Minibinder design against a t-SNARE coiled-coil homology domain

The target was the t-SNARE coiled-coil homology domain-containing protein from Poribacteria bacterium.

Target sequence: MTKNRDSQKSRFLDQETQYISTRATNSMHQGRLENLEKRVLSLEEDQKHLTVEMSRDLSNIKAELENFQYIVDNQGKKLMGMKGVFTRLRNFFGI

Starting binder sequence: METREEGLEELEEVREDLEEGNEEVDDFLDMVERLKERLSRRPPPPELERLQDALDDIMEQNEETKEQYEELMEEVEELIRRARRRR

Predicted starting complex, target first:
């Protein structure tokens, strides 16, 4: 009886130590998972900010291209006006 | 009614305006080429590819305008020479 009691107490203490060690290990993995989740969320937020910045840059480039088209159209109109003046002067000189 | 001297002065003004316009077209082509180079440094997403195509169209229009400026400048210069010889 005494031997069995001592053996069961020793076994109980070993099981409790194993349970505490398992909880500590699981708690450390939970901390790592929480840290990884925070890093993933931070990277996702950074990706969203980069996406917004890229969209803004593309919109600015589009506006610049619309302005470039306006410049080319105005250059064409100016040239057409000068062609008109030249035609009149050519006729005036009879050539 | 315009005098011969007034006509020659107008031709010189047209020549000067064409020279100025020709320089402006060159300056603009340089700007377009710089933007095209900046856009070409990375594989483009589809939206950027459409903007690159639009920029190519603008460049082609600008090159055609440049050619027309140069042709008209040659015609104006020839008319000036012929008008001066007749005096």
């Amino acid at each position: 009886m005494t031997k069995n009691r001592d053996s069961q107490k020793s076994r109980f203490l070993d099981q409790e130590t194993q349970y505490i060690s398992t909880r500590a290990t699981n708690s450390m993995h939970q901390g790592r998972l929480e840290n990884l989740e925070k890093r993933v969320l931070s990277l996702e937020e950074d990706q969203k900010h980069l996406t917004v910045e890229m969209s803004r840059d593309l919109s600015n480039i589009k506006a610049e291209l619309e302005n470039f088209q306006y410049i080319v159209d105005n250059q064409g109109k100016k040239l057409m006006g000068m062609k008109g003046v030249f035609t009149r002067l050519r006729n005036f000189f009879g050539i | 009614m315009e005098t011969r001297e007034e006509g020659l002065e107008e031709l010189e003004e047209v020549r000067e305006d064409l020279e100025e316009g020709n320089e402006e077209v060159d300056d603009f082509l340089d700007m377009v080429e710089r933007l095209k180079e900046r856009l070409s440094r990375r594989p483009p997403p589809p939206e950027l590819e459409r903007l690159q195509d639009a920029l190519d169209d603008i460049m082609e229009q600008n090159e055609e305008t440049k050619e027309q400026y140069e042709e008209l400048m040659e015609e104006v210069e020839e008319l000036i020479r012929r008008a001066r010889r007749r005096r």

All structures and outcomes here were computed, so each verdict reflects a predicted interface and not a measured affinity.

Round 1. The starting binder, serving as the reference, received the edits R4->L and Y69->F. On its first helix, R4 had rested against target F93; on its second, Y69 had met target L79 and M82. The variant scored below the reference and was set aside. Its placement on the target was uncertain, so the contacts could not show whether losing the arginine or the tyrosine hydroxyl mattered.

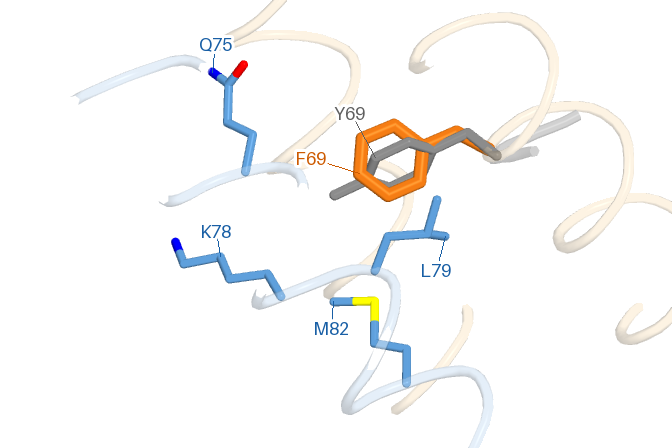
Binder Y69->F beside target Q75, K78, L79 and M82, with the old side chain gray, the new one orange and target residues blue. The close-ups each come from a single predicted structure, whose polar contacts are dashed; the description keeps to bonds found in a majority of the models.

Round 2. The edits were E2->M and E75->A. Binder E2, in the opening loop, had formed a salt bridge with target R88 and touched F92, while E75, on the second helix, had lain against target F86. The calculation favored the pair, which became the reference. M2 contacted target L89 and F92, and A75 still reached F86. Both E2 and binder E10 lost their salt bridges to R88, suggesting that nonpolar contact in this greasy region outweighed charge pairing.

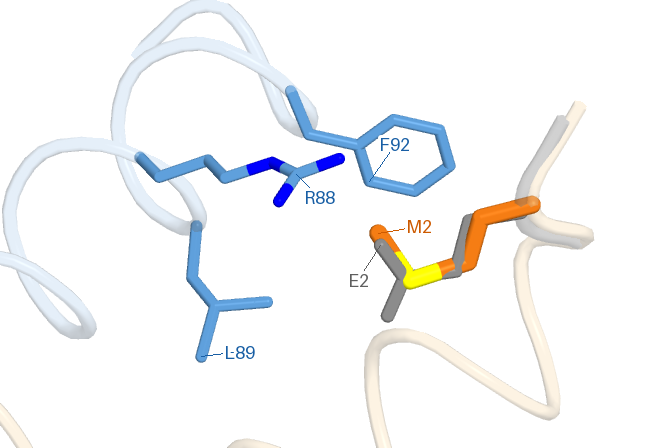
Binder E2->M near target R88, L89 and F92.

Round 3. V14->L, Y69->F and L79->A were combined. Binder V14, on the first helix, had touched target V85; Y69 had met target L79 and M82; and binder L79, late in the second helix, had contacted target F86, R90 and I95. The set was predicted to be tolerated, without displacing the reference. L14 shifted to target M82 and F86, and binder L11 also reached F86. F69 kept only target L79, and A79 only F86, so gains on one helix may have offset losses on the other.

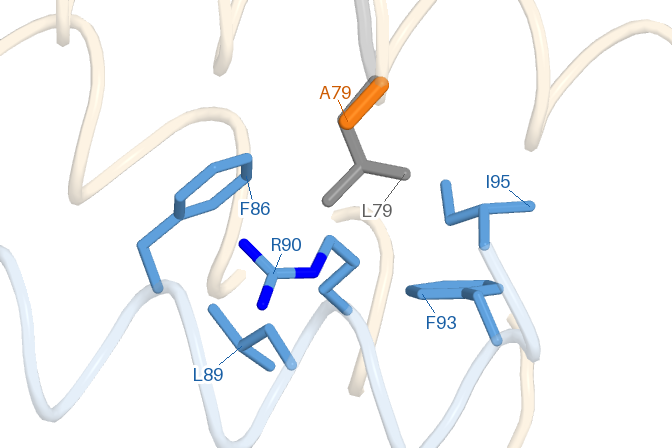
Binder L79->A beside target F86, R90 and I95.

Round 4. Next came L18->A and L35->F on the first helix and R82->E on the second. L18 had covered target M82, L35 had met target E64, L65 and F68, and R82 had leaned on target I95. The variant scored about level with the reference, which stayed. A18 only grazed M82, F35 traded L65 for target I61, and binder L72 lost target K83. E82 still touched I95, so that contact apparently needed no positive charge.

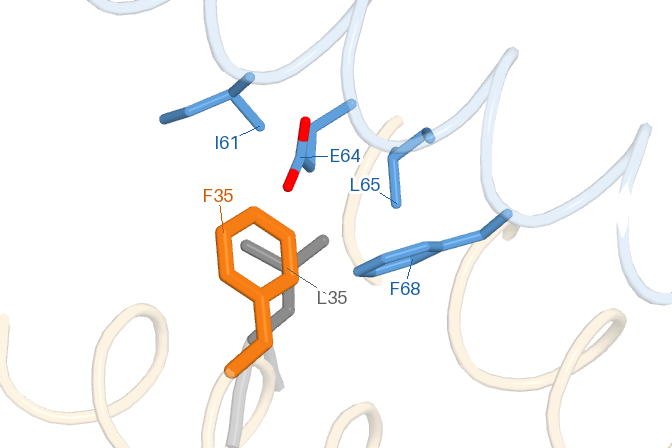
Binder L35->F among target I61, E64, L65 and F68.

Round 5. This round joined L11->P, A54->W and Y69->F. Binder L11, on the first helix, had contacted target L89 and F93; A54, on the second, had skimmed target L65; and Y69 had met target L79 and M82. The calculation was essentially indifferent, and the edits were dropped. P11 kept both partners, F69 again lost M82, and W54 reached target L65 and E66 and hydrogen-bonded to Q69. Proline strains helices, and rearranged contacts around it, including binder V14 losing target V85, may have cancelled any benefit from tryptophan.

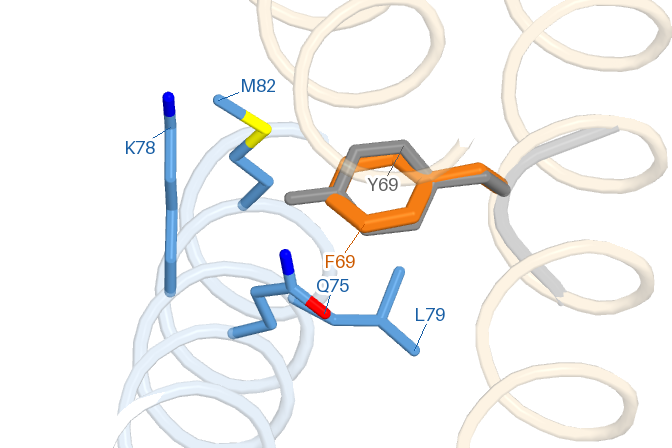
Binder Y69->F near target Q75, K78, L79 and M82.

Round 6. Three binder leucines changed through L8->E, L18->V and L79->M. L8, early in the first helix, had touched target F93, L18 had covered target M82, and L79 had met target F86, R90 and I95. This combination was disfavored by the calculation and discarded. No dependable arrangement emerged. Placing a carboxylate beside an aromatic ring was a plausible cost, especially as positions 18 and 79 had accepted alanine in other combinations.

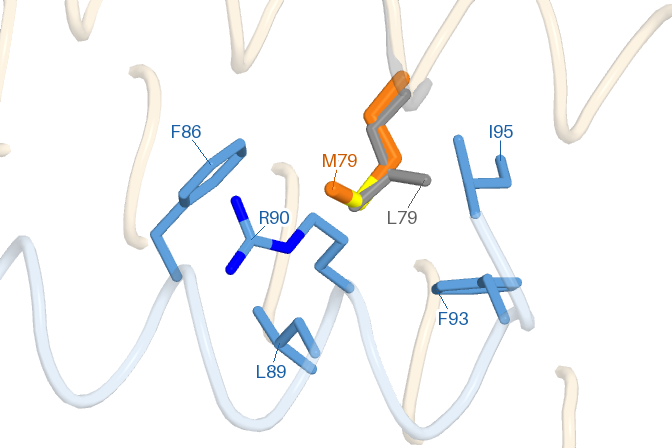
Binder L79->M beside target F86, R90 and I95.

Round 7. The edits were R4->K, L18->E and Q61->R. Binder R4 had lain against target F93 and L18 against target M82, while Q61, midway along the second helix, had hydrogen-bonded to target Q69 and touched V72. The result scored below the reference, which stood. The complex could not be modelled reliably, but new charges beside nonpolar M82 and V72 may have been costly to shield from water.

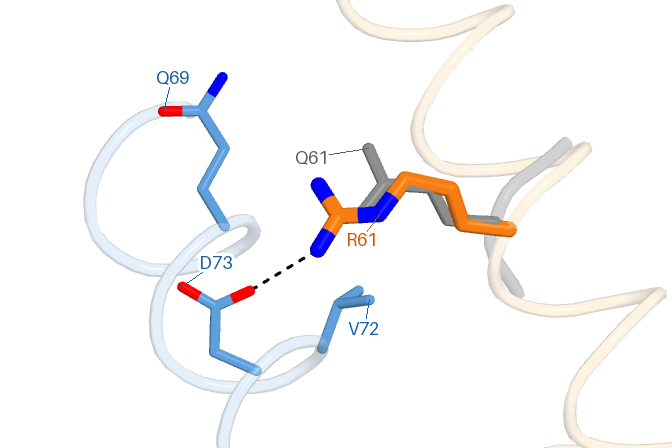
Binder Q61->R near target Q69, V72 and D73.

Round 8. G7->L and E10->S altered the early turns of the first helix. G7 had brushed target L89, F92 and F93, and E10 had rested on target L89. The pair was predicted to be damaging and was not kept. Its docking was unresolved; leucine may have crowded a close approach that glycine allowed, or serine may have been too short to cover L89.

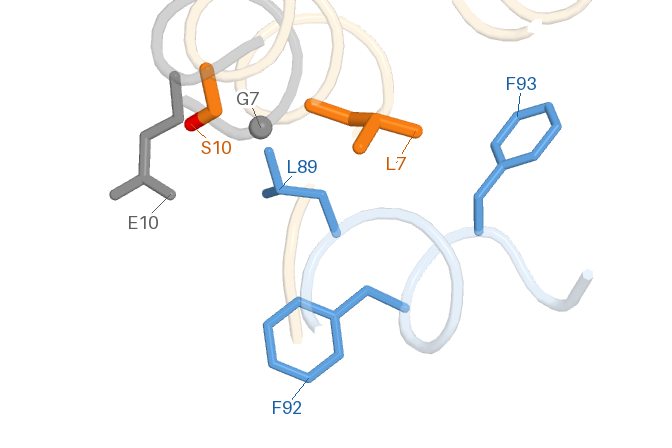
Binder G7->L and E10->S beside target L89, F92 and F93.

Round 9. L35->Y was paired with L72->A. Binder L35 had contacted target E64, L65 and F68, and L72, on the second helix, had met target M82, K83 and F86. The effect was predicted to be roughly neutral, leaving the reference in place. Y35 retained E64 and F68, A72 merely grazed target L79, and binder Q68 lost its hydrogen bond to K83. A new hydrogen bond from binder R86 to the backbone of target F93 may have partly compensated.

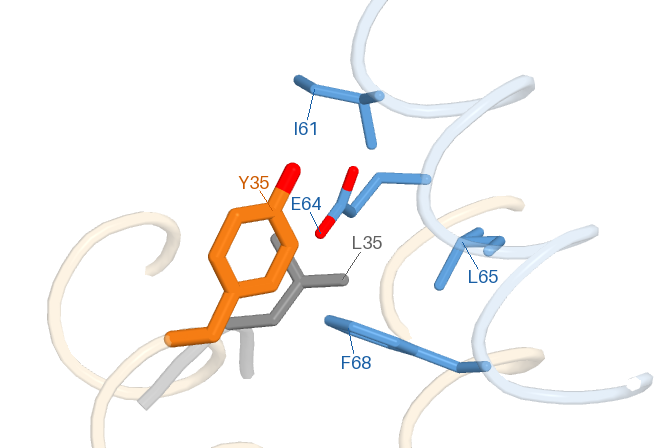
Binder L35->Y among target I61, E64, L65 and F68.

Round 10. R4->K returned with E47->W. Binder R4 had touched target F93, and E47, near the start of the second helix, had made marginal contact with target L58. The calculation disfavored the variant, and it was abandoned. No trustworthy contacts were available to explain this. Every variant replacing R4 had now scored lower, hinting that arginine suited the F93 ring, although none had changed it alone.

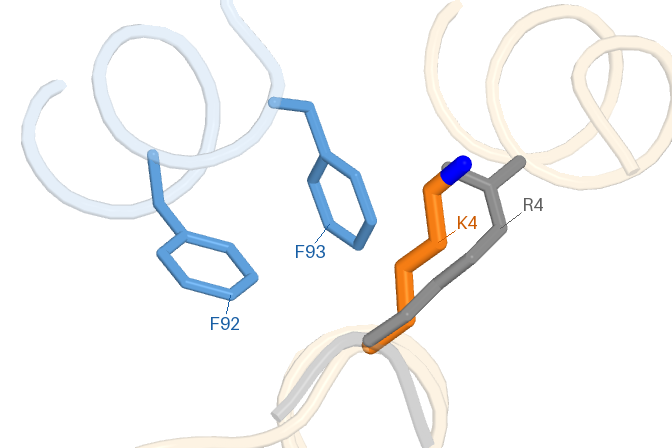
Binder R4->K near target F92 and F93.

Round 11. This variant carried T3->L, D17->W and I58->N. Binder T3, in the opening loop, had skimmed target F92, and D17, on the first helix, target M82; I58, on the second, had sat against target F68 and Q69. It scored far below the reference and was rejected. The binding geometry was unclear, but a polar asparagine probably made a poor substitute for isoleucine against the F68 ring.

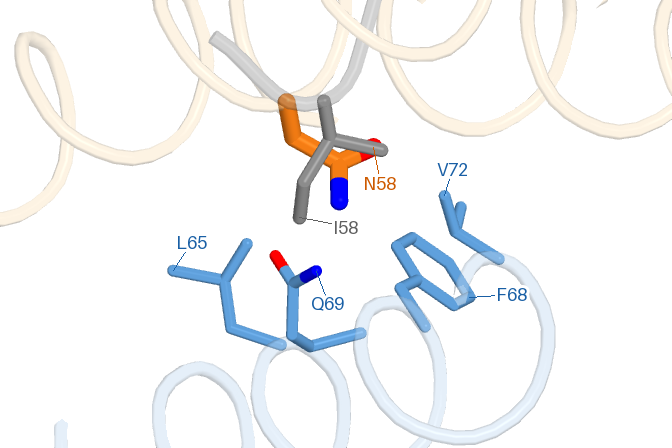
Binder I58->N beside target L65, F68, Q69 and V72.

Round 12. F28->I, I58->L and L79->F all kept nonpolar character. Binder F28, on the first helix, had spanned target F68, I71 and V72; I58 had met target F68 and Q69; and L79 had contacted target F86, R90 and I95. Together they were predicted to be damaging, so the reference held. The model settled on no reliable complex. Shape may have mattered alongside hydrophobicity, since isoleucine cannot reproduce the broad face of phenylalanine.

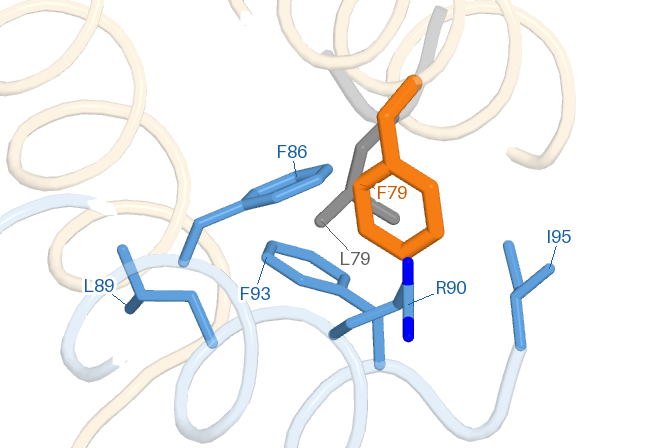
Binder L79->F among target F86, L89, R90, F93 and I95.

Round 13. The edits were E24->I, L72->K and R82->K. Binder E24, on the first helix, had formed a salt bridge with target K78, L72 had met target M82, K83 and F86, and R82 had touched target I95. The calculation strongly disfavored the set, which went no further. Although the structure was uncertain, isoleucine could not sustain the salt bridge. Lysine at 72, where alanine had been tolerated, may also have placed charge against a nonpolar patch and near K83.

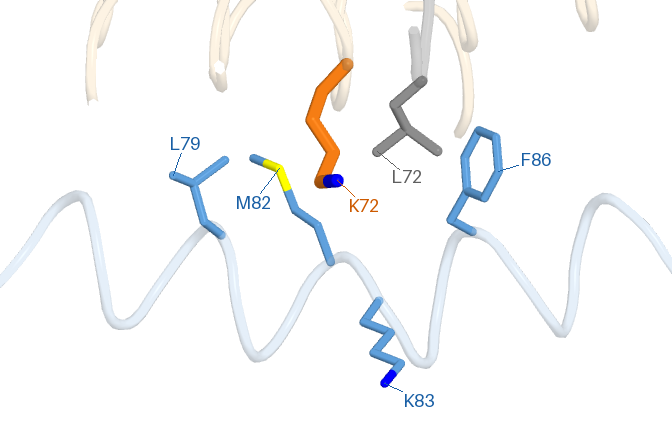
Binder L72->K near target L79, M82, K83 and F86.

Round 14. L8->W, D17->W and A83->Y introduced large aromatic groups. Binder L8 and A83 had contacted target F93 from different helices, while D17 had only brushed target M82. The variant scored below the reference and was dropped. Its position on the target was poorly defined, though enlarging both neighbors of F93 could have left too little room for that ring.

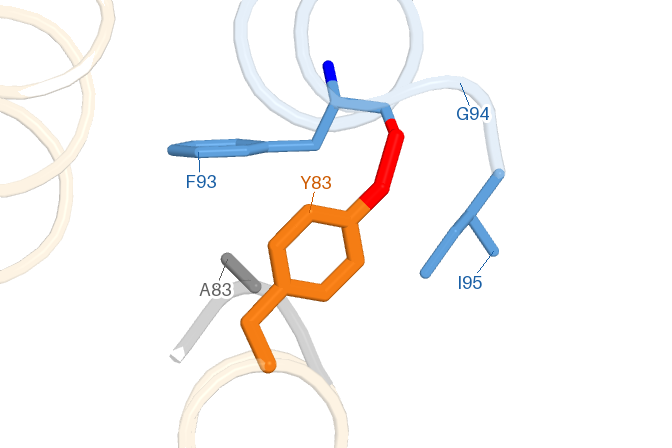
Binder A83->Y beside target F93, G94 and I95.

Round 15. D17->S, Y69->N and A75->V were made together. Binder D17 had lain at the edge of target M82, Y69 against target L79 and M82, and A75 against target F86. The combination was predicted to be severely damaging, and the reference remained. No clear interface was obtained. Unlike phenylalanine, asparagine removed the ring at 69, possibly uncovering target L79, while valine is less suited to a helix than alanine.

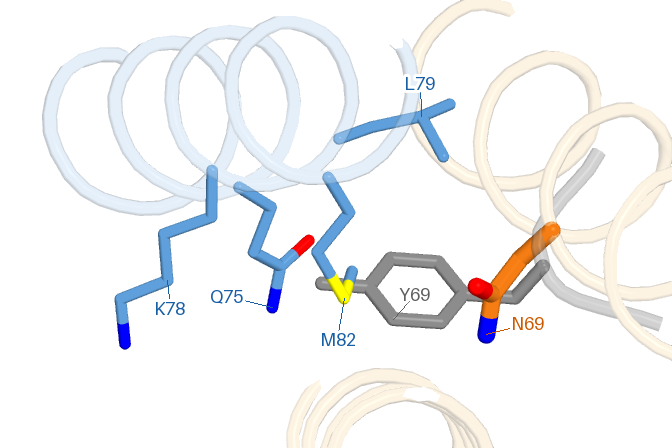
Binder Y69->N near target Q75, K78, L79 and M82.

Round 16. The edits were V32->M, R42->M and Q68->G. Binder V32, on the first helix, had touched target F68; R42, in the connecting loop, had formed a salt bridge with target D57; and Q68, on the second helix, had met target L79 and hydrogen-bonded to K83. The variant scored above the reference and replaced it. M32 kept F68, M42 contacted target I61, and G68 only grazed L79. Binder P43, I58 and T65 gained target M54, V72 and Q75, respectively. Broader packing seemed to outweigh the lost polar bonds, though no single edit could be credited.

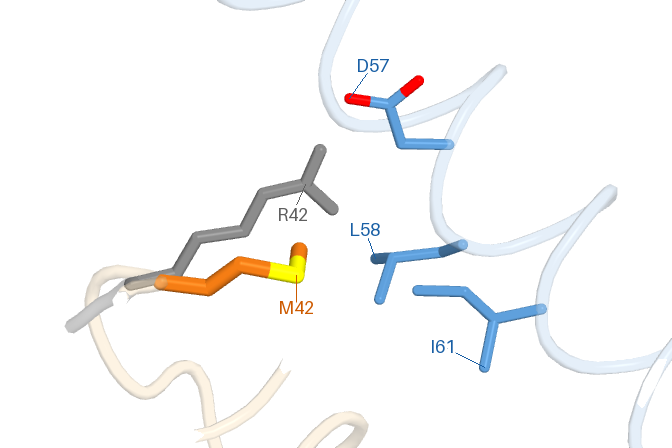
Binder R42->M beside target D57, L58 and I61.

Round 17. P45->G, L51->F and R86->Q followed. Binder P45, in the connecting loop, had touched target M54. On the second helix, L51 had met target I61, K62 and L65, and R86 had skimmed target I95. The set was predicted to be advantageous and became the reference. G45 made no lasting contact, but F51 added target L58 to the leucine's partners, and Q86 settled against I95. The ring may have filled its nonpolar site more fully, although its contribution was not isolated.

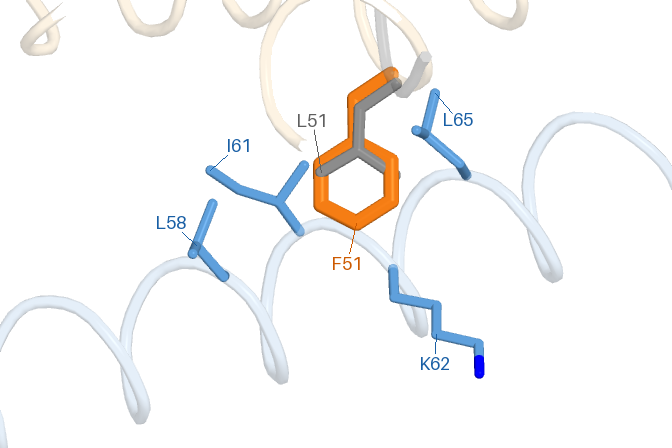
Binder L51->F among target L58, I61, K62 and L65.

The best design combined the edits from rounds 2, 16 and 17. It scored far above the start, with a confidently predicted interface.

Final binder sequence: MMTREEGLEELEEVREDLEEGNEEVDDFLDMMERLKERLSRMPPGPELERFQDALDDIMEQNEETKEGYEELMEAVEELIRRARRQR

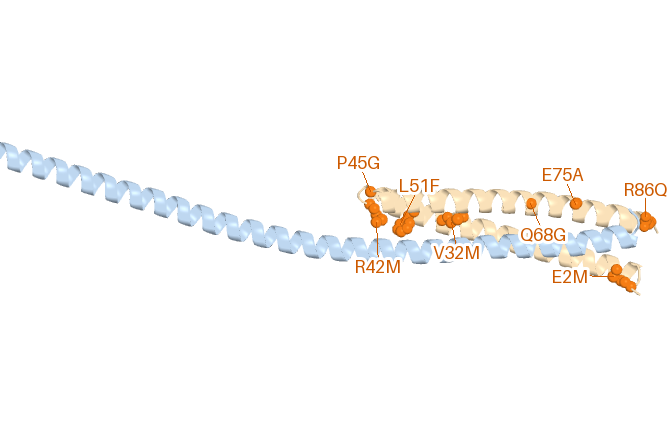
The final complex, with the target pale blue, the binder pale orange and side chains differing from the start as orange spheres.

The predictions favored nonpolar coverage along the target's helical surface. Binder M42 and F51 covered the stretch from target M54 to L65, while F28, M31, M32, L35, L55 and I58 surrounded target F68. Farther along, an aromatic residue at binder 69 suited target L79, and L18 and L72 met target M82. Binder A75, V76 and L79 lay against target F86, and M2, L8, L11 and a small A83 covered target L89, F92 and F93.

Polar contacts persisted from binder E24 to target K78 and from Q61 to target Q69, and binder R38 paired with target E64. The salt bridges to target R88 and D57 appeared dispensable. Because edits always came in groups, the cautions remain inferences: the predictions favored keeping R4 and avoiding new charges at binder 8, 18, 61 and 72, asparagine at 58 or 69, and extra bulk around target F93.